Review of a minibinder against a DUF551 domain-containing protein

The starting design is a helical minibinder of 88 residues, set against the strands and loops of a DUF551 domain-containing protein from Noviherbaspirillum humi. All structures and changes in binding described here are computed, not measured.

Target sequence, possibly one domain of the protein: MTSDEYIPPWHNVADQKPDVDTTVLIFNAGANEPVWLGWFDGEIWRYIDGMPAMPSHWTEIPGGPEA

Starting design: QSALEALEAMNEAVARITVRAIKRAGNRYEELKKIFEKLLRQFKRRNPRLLRLTIEYLEEELKNDPEWASMPYAKEIIKRAKAILAEQ

In silico complex, binder last:
């Protein structure tokens, strides 16, 4: 079975950080909302409301259609 | 699932998370408004379909959630999102 499925790569925060000021999806299995919106501010992770976050992984907001 | 179906499912999930975040702002909307507008501009720039879907879901919430609809910012953020979508 082969198909071209779009599956965004989840990055481990220890391996890679997104550009500062870029909102991304963040993952924390222990959080009330395990997948949420956040960003890396250059020093710490933050949820979209500005509160500190401790994600294990992140992924990019999806781009336009993949062909 | 095809790649286009997976992308659209991801769009729907992100749009729903965005709507929940905006609805949770409540009395903090004025504090958070620039952050939300920056996000919506990121959507416009990178994935206009996602911005359109977010607007659609916000309008559904305006009809279906009277408590949120009673807050003045609910209509304001929808108006702002539409204006951002219309920018060149």
């Amino acid at each position: 079975m082969t198909s071209d499925e779009y599956i965004p790569p989840w990055h481990n925060v220890a391996d890679q950080k997104p550009d500062v000021d870029t909102t991304v999806l963040i993952f924390n299995a222990g959080a009330n909302e395990p997948v949420w919106l956040g960003w890396f501010d250059g020093e710490i992770w933050r949820y979209i409301d500005g509160m500190p976050a401790m994600p294990s992984h992140w992924t990019e907001i999806p781009g336009g259609p993949e062909a | 699932q095809s790649a286009l179906e997976a992308l659209e499912a991801m769009n729907e999930a992100v749009a729903r998370i965005t709507v929940r975040a905006i609805k949770r702002a409540g009395n903090r909307y004025e504090e958070l408004k620039k952050i939300f507008e920056k996000l919506l501009r990121q959507f416009k720039r990178r994935n206009p379909r996602l911005l359109r879907l977010t607007i659609e879901y916000l309008e559904e919430e305006l009809k279906n959630d009277p408590e949120w609809a009673s807050m003045p910012y609910a209509k304001e953020i929808i108006k702002r999102a539409k204006a951002i979508l219309a920018e060149q």

The binder's N-terminal loop rests on target Tyr6, and its first helix crosses target Trp36, with Arg20 and Arg24 forming salt bridges to target Glu33. Binder Arg28 holds target Asp49. The second helix runs past target Trp39, Ile48 and Thr23, bringing binder Arg46 and Asn47 to the target loop from Ile61 to Gly64. Every substitution is in the binder, and the starting design is the first running best.

Trial 1, Gln1Asn + Arg20Val + Arg28Lys + Lys38Glu, is predicted to bind far more weakly. Val20 still lies against target Trp36 but has no charge to pair with Glu33. Lys28, though positive, keeps neither of arginine's bonds to target Asp49, and Glu38 loses a hydrogen bond to the backbone of target Asp21. Position 1 has no lasting contact either way. The polar losses probably explain the result, but their shares cannot be separated.

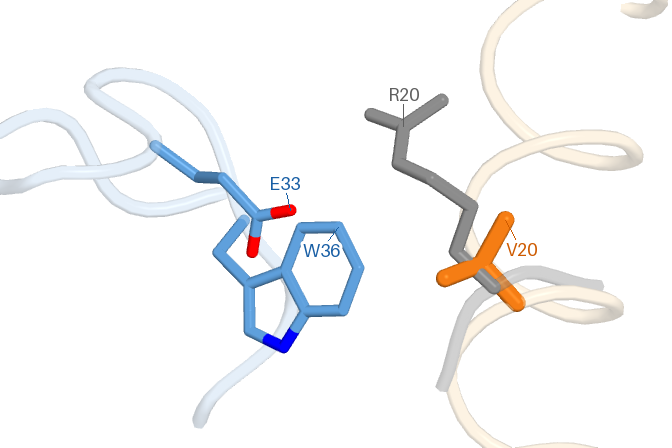
Arg20Val beside target Glu33 and Trp36, with the old side chain in gray, the new one in orange and target residues in blue. These views use one predicted model apiece and draw its polar contacts as dashes; the text follows the consensus of the predictions, so the two can differ.

Trial 2 makes Ala3Phe, and predicted binding is about the same. Alanine touches target Glu5 and Tyr6 and shares a backbone hydrogen bond with Asp4, whereas phenylalanine keeps only Tyr6. The larger ring appears to bring no net benefit, and it is not kept.

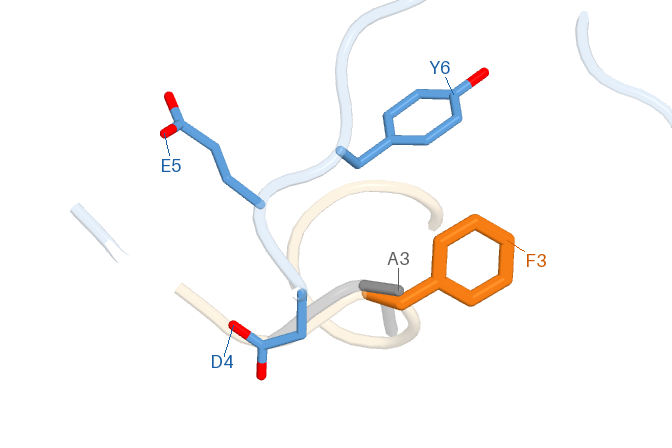
Ala3Phe with target Asp4, Glu5 and Tyr6.

In trial 3, Leu4Trp + Arg20Lys + Ile35Val + Gln42Val comes out level in the prediction. Unlike valine, lysine at position 20 preserves both the salt bridge to target Glu33 and the contact with Trp36. Binder Trp4 finds target Pro65, while Val35 lets go of target Trp39 and Val42 loses the hydrogen bond to the backbone of target Thr23. Gains and losses may cancel, or all may be small.

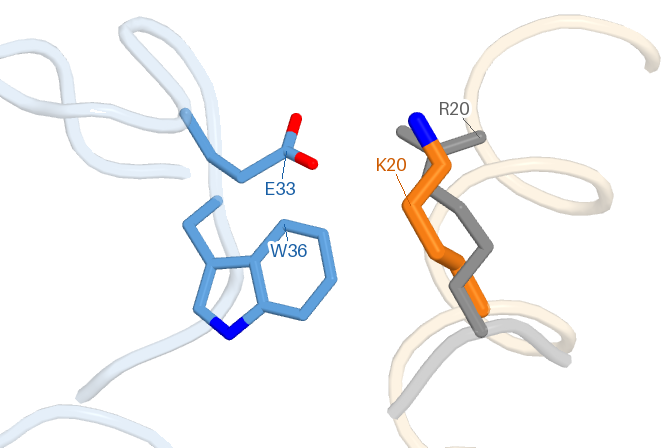
Arg20Lys with target Glu33 and Trp36.

With Asn47Leu in trial 4, predicted binding is much weaker. Asparagine hydrogen-bonds to the backbone of target Pro62 and sits against Pro62 and Gly63. Leucine, similar in size but without a polar group, only grazes target Gly64, and binder Arg46 shifts its hydrogen bond from Gly64 to Ile61. This single substitution suggests that the target's loop backbone needs a polar partner here.

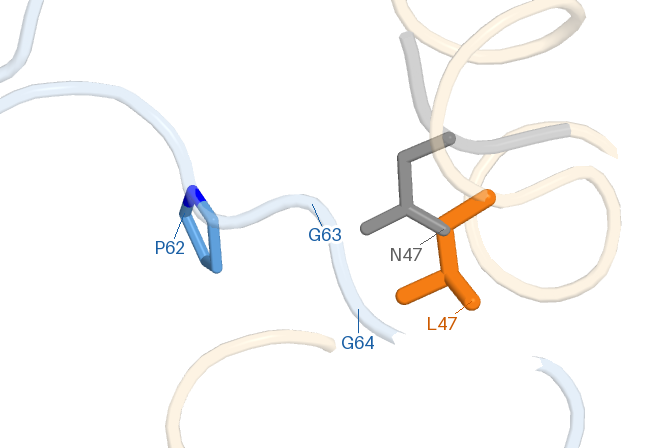
Asn47Leu beside target Pro62, Gly63 and Gly64.

Trial 5, Ala3Ile, leaves predicted binding essentially unchanged. Isoleucine meets target Met1 in place of Asp4, Glu5 and Tyr6. Two bulky replacements have now changed these contacts to little effect, so position 3 probably contributes little.

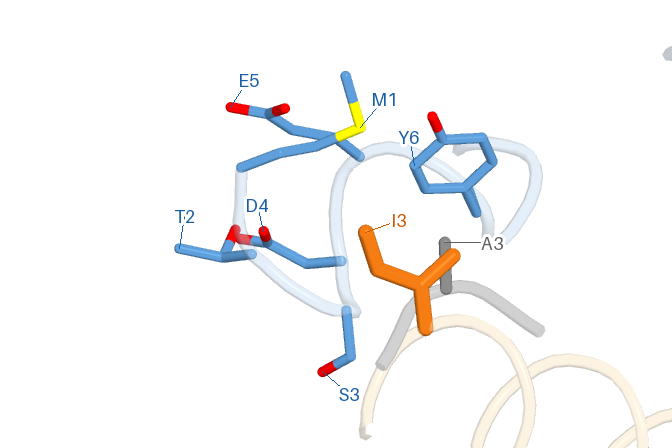
Ala3Ile with the target's N-terminal stretch, Met1 to Tyr6.

Trial 6 combines Gln1Met + Ala3Val + Ile17Val + Arg28Leu and comes out far behind in the prediction. Leu28 gives up the salt bridge and backbone hydrogen bond to target Asp49. In the first helix, the shorter Val17 retains target Trp36 and Leu37 but no longer reaches Val35. Binder Met1 and Val3 make little or no contact. Given the tolerance at position 3, positions 17 and 28 are the likelier causes.

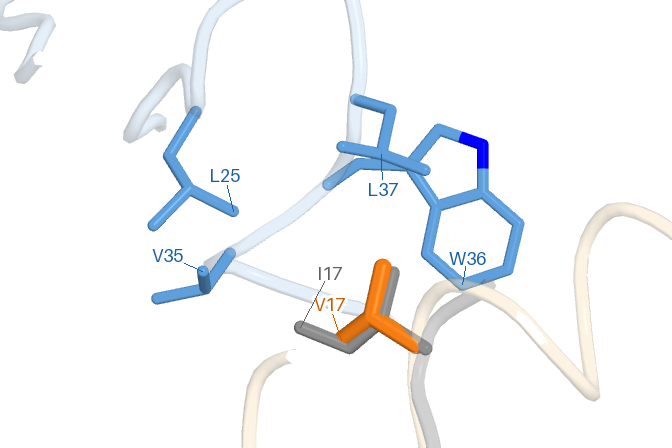
Ile17Val among target Leu25, Val35, Trp36 and Leu37.

For trial 7, Arg24Ser + Leu32Met + Phe43Met + Asn47Asp, predicted binding is far weaker. Ser24 reaches neither target Glu33 nor Trp36, and Met43 only brushes target Ile61, where the phenyl ring rested. Asp47 loses the bond to the backbone of target Pro62, as expected when an amide donor becomes a carboxylate. Met32 stays against target Asp49, so the other three substitutions are the more plausible sources of the decline.

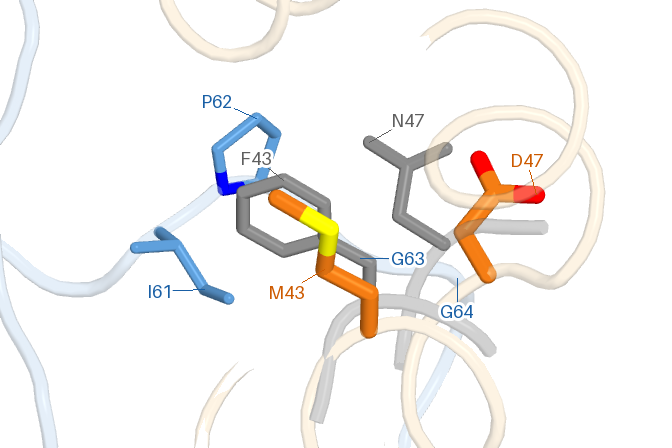
Asn47Asp and Phe43Met along target Ile61 to Gly64.

Trial 8, Gln1Phe + Ala21Leu + Leu39Ile + Asn47His, is predicted to bind much more weakly. The variant cannot be placed reliably on the target, so contacts offer no explanation. Crowding where binder Ala21 faced target Trp36 is one possibility, and the loss of Asn47 is another.

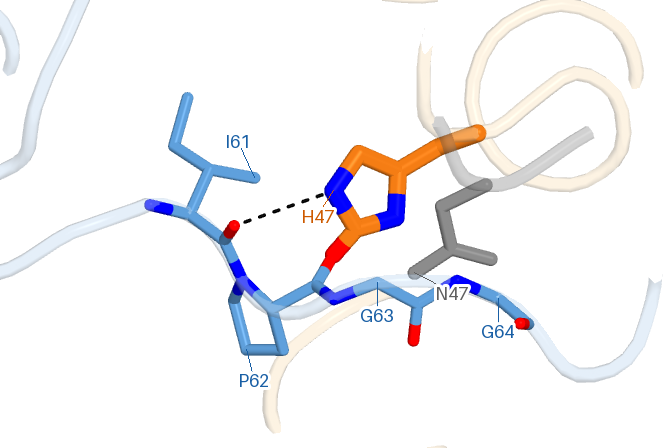
Asn47His with target Ile61, Pro62, Gly63 and Gly64.

Ala6Val, in trial 9, makes no appreciable difference to the prediction. Both side chains lean on target Tyr6 from the binder's N-terminal loop, although binder Met10 slips off target Leu25 in the variant. The added bulk seems to be tolerated without helping.

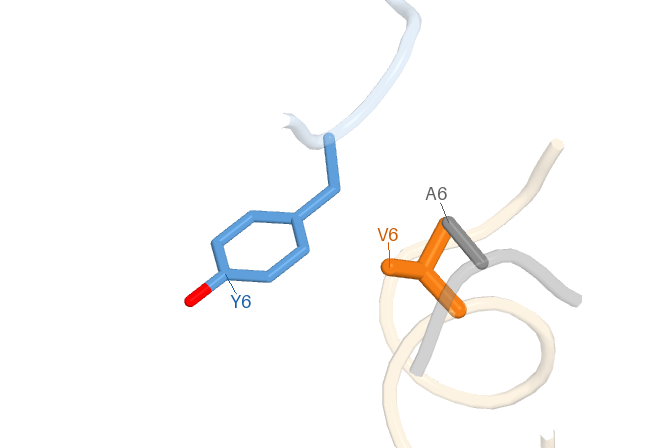
Ala6Val next to target Tyr6.

Trial 10 makes Ala21Asp and falls far behind in the prediction. Aspartate keeps alanine's contact with target Trp36 and adds Leu37, but this puts a charge against nonpolar side chains, where shedding its water is likely to be costly. Other contacts rearrange too, with binder Arg24 lying less closely against target Glu33. The starting design remains the running best.

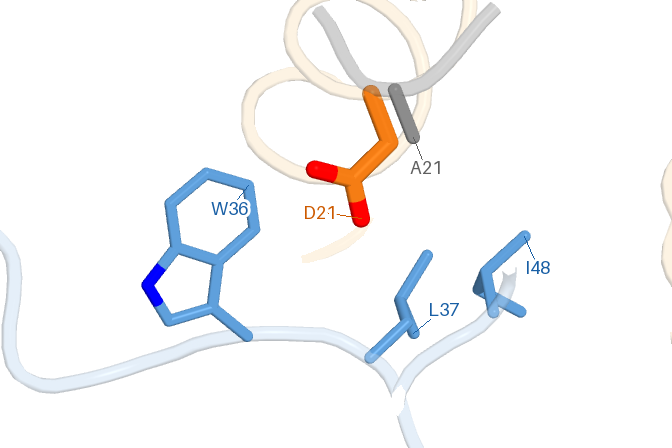
Ala21Asp with target Trp36, Leu37 and Ile48.

Trial 11, Ser2Ile + Met10Asn + Leu39Thr + Arg49Lys, is predicted to bind more tightly. Where Leu39 simply lay against target Thr23, threonine adds a hydrogen bond to it and also touches target Ile48, a good use of a side chain with both a hydroxyl and a methyl group. Asn10 gives up methionine's packing against target Pro8, Leu25 and Pro62, while positions 2 and 49 have marginal contact at most. The binder shifts, and its Leu4 settles on target Trp10 and Phe27. Either the new hydrogen bond or the reseated loop could account for the gain. All four substitutions are carried forward as the running best.

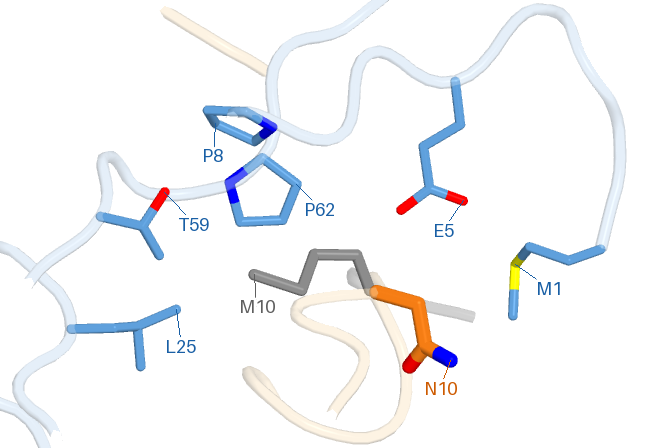
Met10Asn with target residues including Glu5, Pro8, Leu25 and Pro62.

Trial 12 adds Ile35Leu and ties with the new running best in the prediction. Leucine stays on target Trp39 and exchanges Ile48 for Asp49. This second-helix site seems to accept more than one aliphatic shape, and Ile35 is retained.

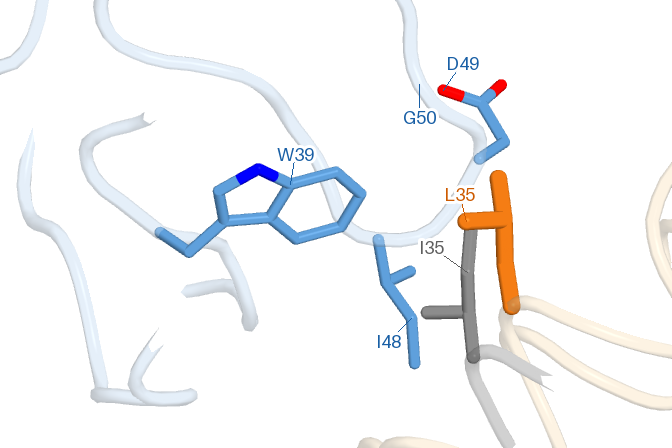
Ile35Leu with target Trp39, Ile48, Asp49 and Gly50.

In trial 13, Thr18Leu + Leu32Asn + Phe43Ser + Asn47Glu gives much weaker predicted binding. Ser43 leaves target Ile61, and Glu47 loses the hydrogen bond to target Pro62 while bringing a negative charge near target Glu66. Leu18 remains on target Leu37, and Asn32 gains a bond to the backbone of target Asp49. The binder also moves, breaking the salt bridge from its Arg24 to target Glu33. Positions 43 and 47 are the likeliest causes, though neither is isolated.

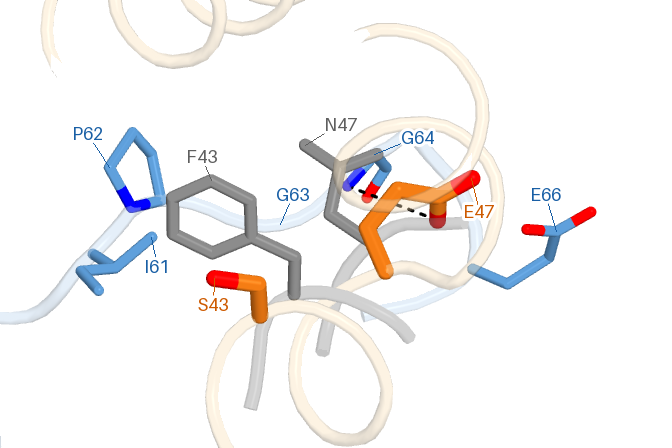
Asn47Glu and Phe43Ser near target Ile61 to Gly64 and Glu66.

Trial 14, Thr18Val + Thr39Leu + Gln42Arg + Lys49Arg, comes out far behind in the prediction. Val18 keeps target Leu37, but positions 39 and 42 both lose their hydrogen bonds to target Thr23, and Arg42 only skims the surface. Arg49 has no lasting contact. As the binder shifts, its Leu4 leaves target Trp10 and Phe27. Much of what appeared in trial 11 is thus undone even with Asn10 still present.

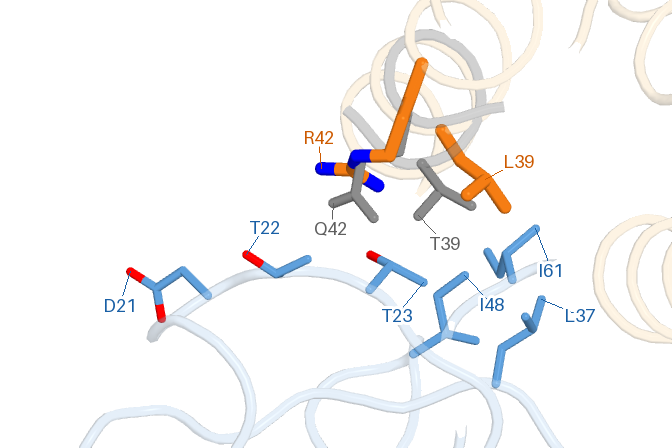
Gln42Arg and Thr39Leu with target residues including Thr22, Thr23 and Ile48.

With Leu4Val + Ala9Ser + Val14Phe + Thr39Leu in trial 15, predicted binding is far weaker. Phe14 spreads beyond target Leu25 and Pro62 onto Val24, Leu37 and Thr59 to Ile61. However, the binder is displaced, Val4 loses target Trp10, Phe27 and His57, and Leu39 again lacks the hydrogen bond to target Thr23. Ser9 loses only glancing contacts. A wider footprint at one position apparently does not offset these losses, and the ring may itself push the binder aside.

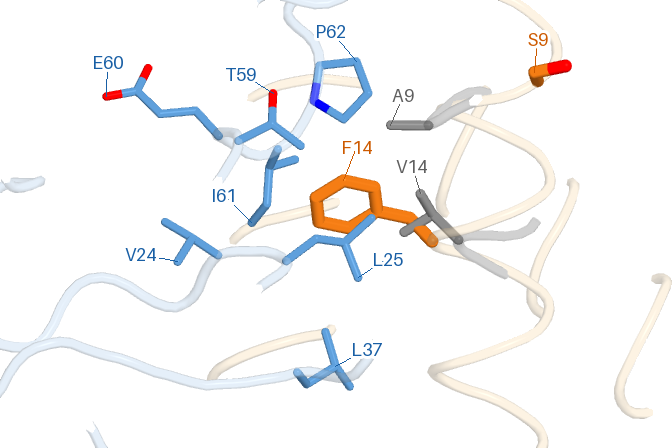
Val14Phe and Ala9Ser with target Val24, Leu25, Leu37 and Thr59 to Pro62.

Trial 16 combines Ala21Lys + Arg24Lys + Arg28Met + Arg46Leu and is predicted to bind far more weakly. No dependable arrangement of the complex emerges, so the new contacts are unknown. In the running best, Arg28 pairs with target Asp49, and Arg46 pairs with target Glu60 while bonding to the backbone of Ile61. Removing both charges and placing a long lysine opposite target Trp36 could each contribute.

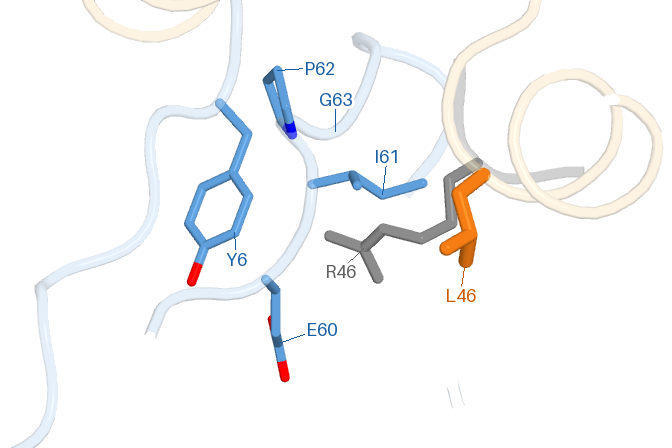
Arg46Leu, with the variant laid onto the earlier design's pose, near target Tyr6 and Glu60 to Gly63.

Trial 17, Asn10Leu + Arg28Asn + Ile35Pro + Arg46Lys, comes out behind in the prediction. Leu10 finds target Pro8 and Pro62, but the binder shifts and its Leu4 leaves target Trp10 and Phe27. Asn28 loses target Asp49, and Lys46 keeps only the main-chain bond to target Gly64, suggesting that charge alone does not reproduce arginine's contacts. Pro35 drops target Ile48 and may also strain the second helix.

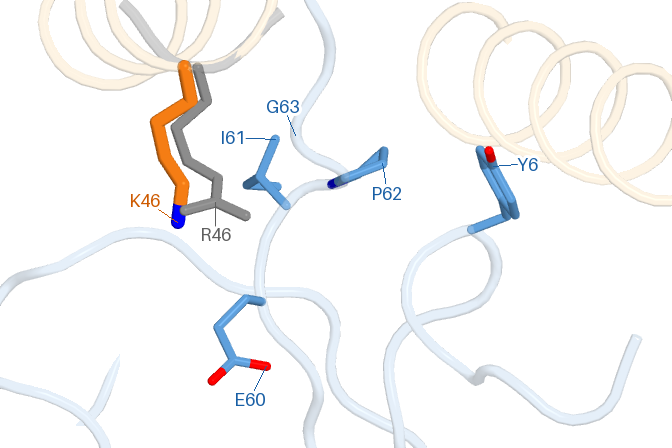
Arg46Lys near target Tyr6 and Glu60 to Gly63.

Trial 18 makes Gln42Lys, and predicted binding is stronger. Lysine preserves glutamine's hydrogen bond to the backbone of target Thr23 and adds a hydrogen bond to Thr22, a salt bridge to Glu60 and packing against Ile61. Its flexible chain and compact charged tip seem well suited to this site. Arginine made no such bonds in trial 14, though other substitutions accompanied it. Lys42 joins the running best.

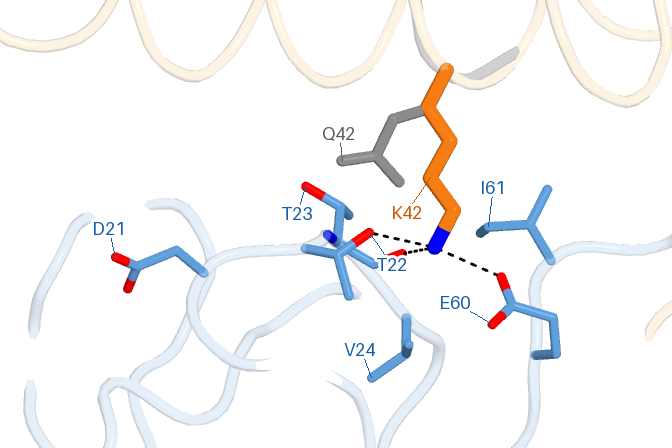
Gln42Lys with target Asp21 to Val24, Glu60 and Ile61.

In trial 19, Leu32Met leaves predicted binding about where it was. Methionine lies against target Asp49 as leucine does. Elsewhere binder Leu7 picks up target Val35 and binder Thr39 loses target Ile48, with no evident net effect, so Leu32 stays.

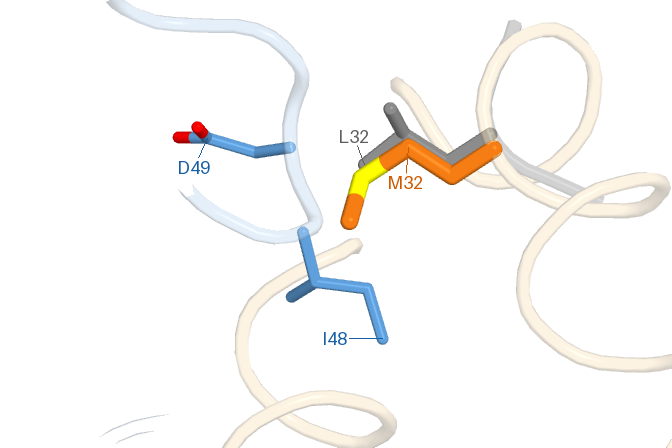
Leu32Met beside target Ile48 and Asp49.

The best design overall is that of trial 18, carrying Ser2Ile + Met10Asn + Leu39Thr + Gln42Lys + Arg49Lys. It is predicted to bind more tightly than the starting design, and its interface is modelled with confidence.

Final design: QIALEALEANNEAVARITVRAIKRAGNRYEELKKIFEKTLRKFKRRNPKLLRLTIEYLEEELKNDPEWASMPYAKEIIKRAKAILAEQ

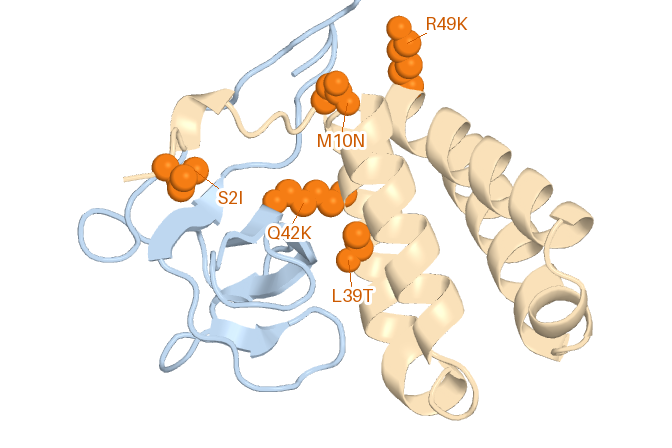
The whole final complex, with the target in pale blue, the binder in pale orange and side chains that differ from the start as orange spheres.

The predictions favor a binder with modest side chains over the target's hydrophobic strands and specific polar partners around them. The clearest evidence, from single substitutions, supports lysine at binder position 42 to link target Thr22, Thr23 and Glu60, asparagine at 47 to bond with the backbone at target Pro62, and a small, uncharged alanine at 21 against target Trp36.

Combined substitutions give less certain support for arginine at 28 and 46, facing target Asp49 and Glu60, and for positive residues at 20 and 24, facing target Glu33, with lysine apparently adequate at 20. They also favor binder Thr39 against target Thr23, Leu4 on target Trp10 and Phe27, Val14 and Ile17 on the strands, and Phe43 on target Ile61. Binder positions 3, 6, 32 and 35 accept the single hydrophobic swaps tried without gaining from them. The predictions argue against a charge at 21, against replacing Asn47 or Arg28, and against adding hydrophobic contact at the expense of the hydrogen bonds and salt bridges to the target's loops.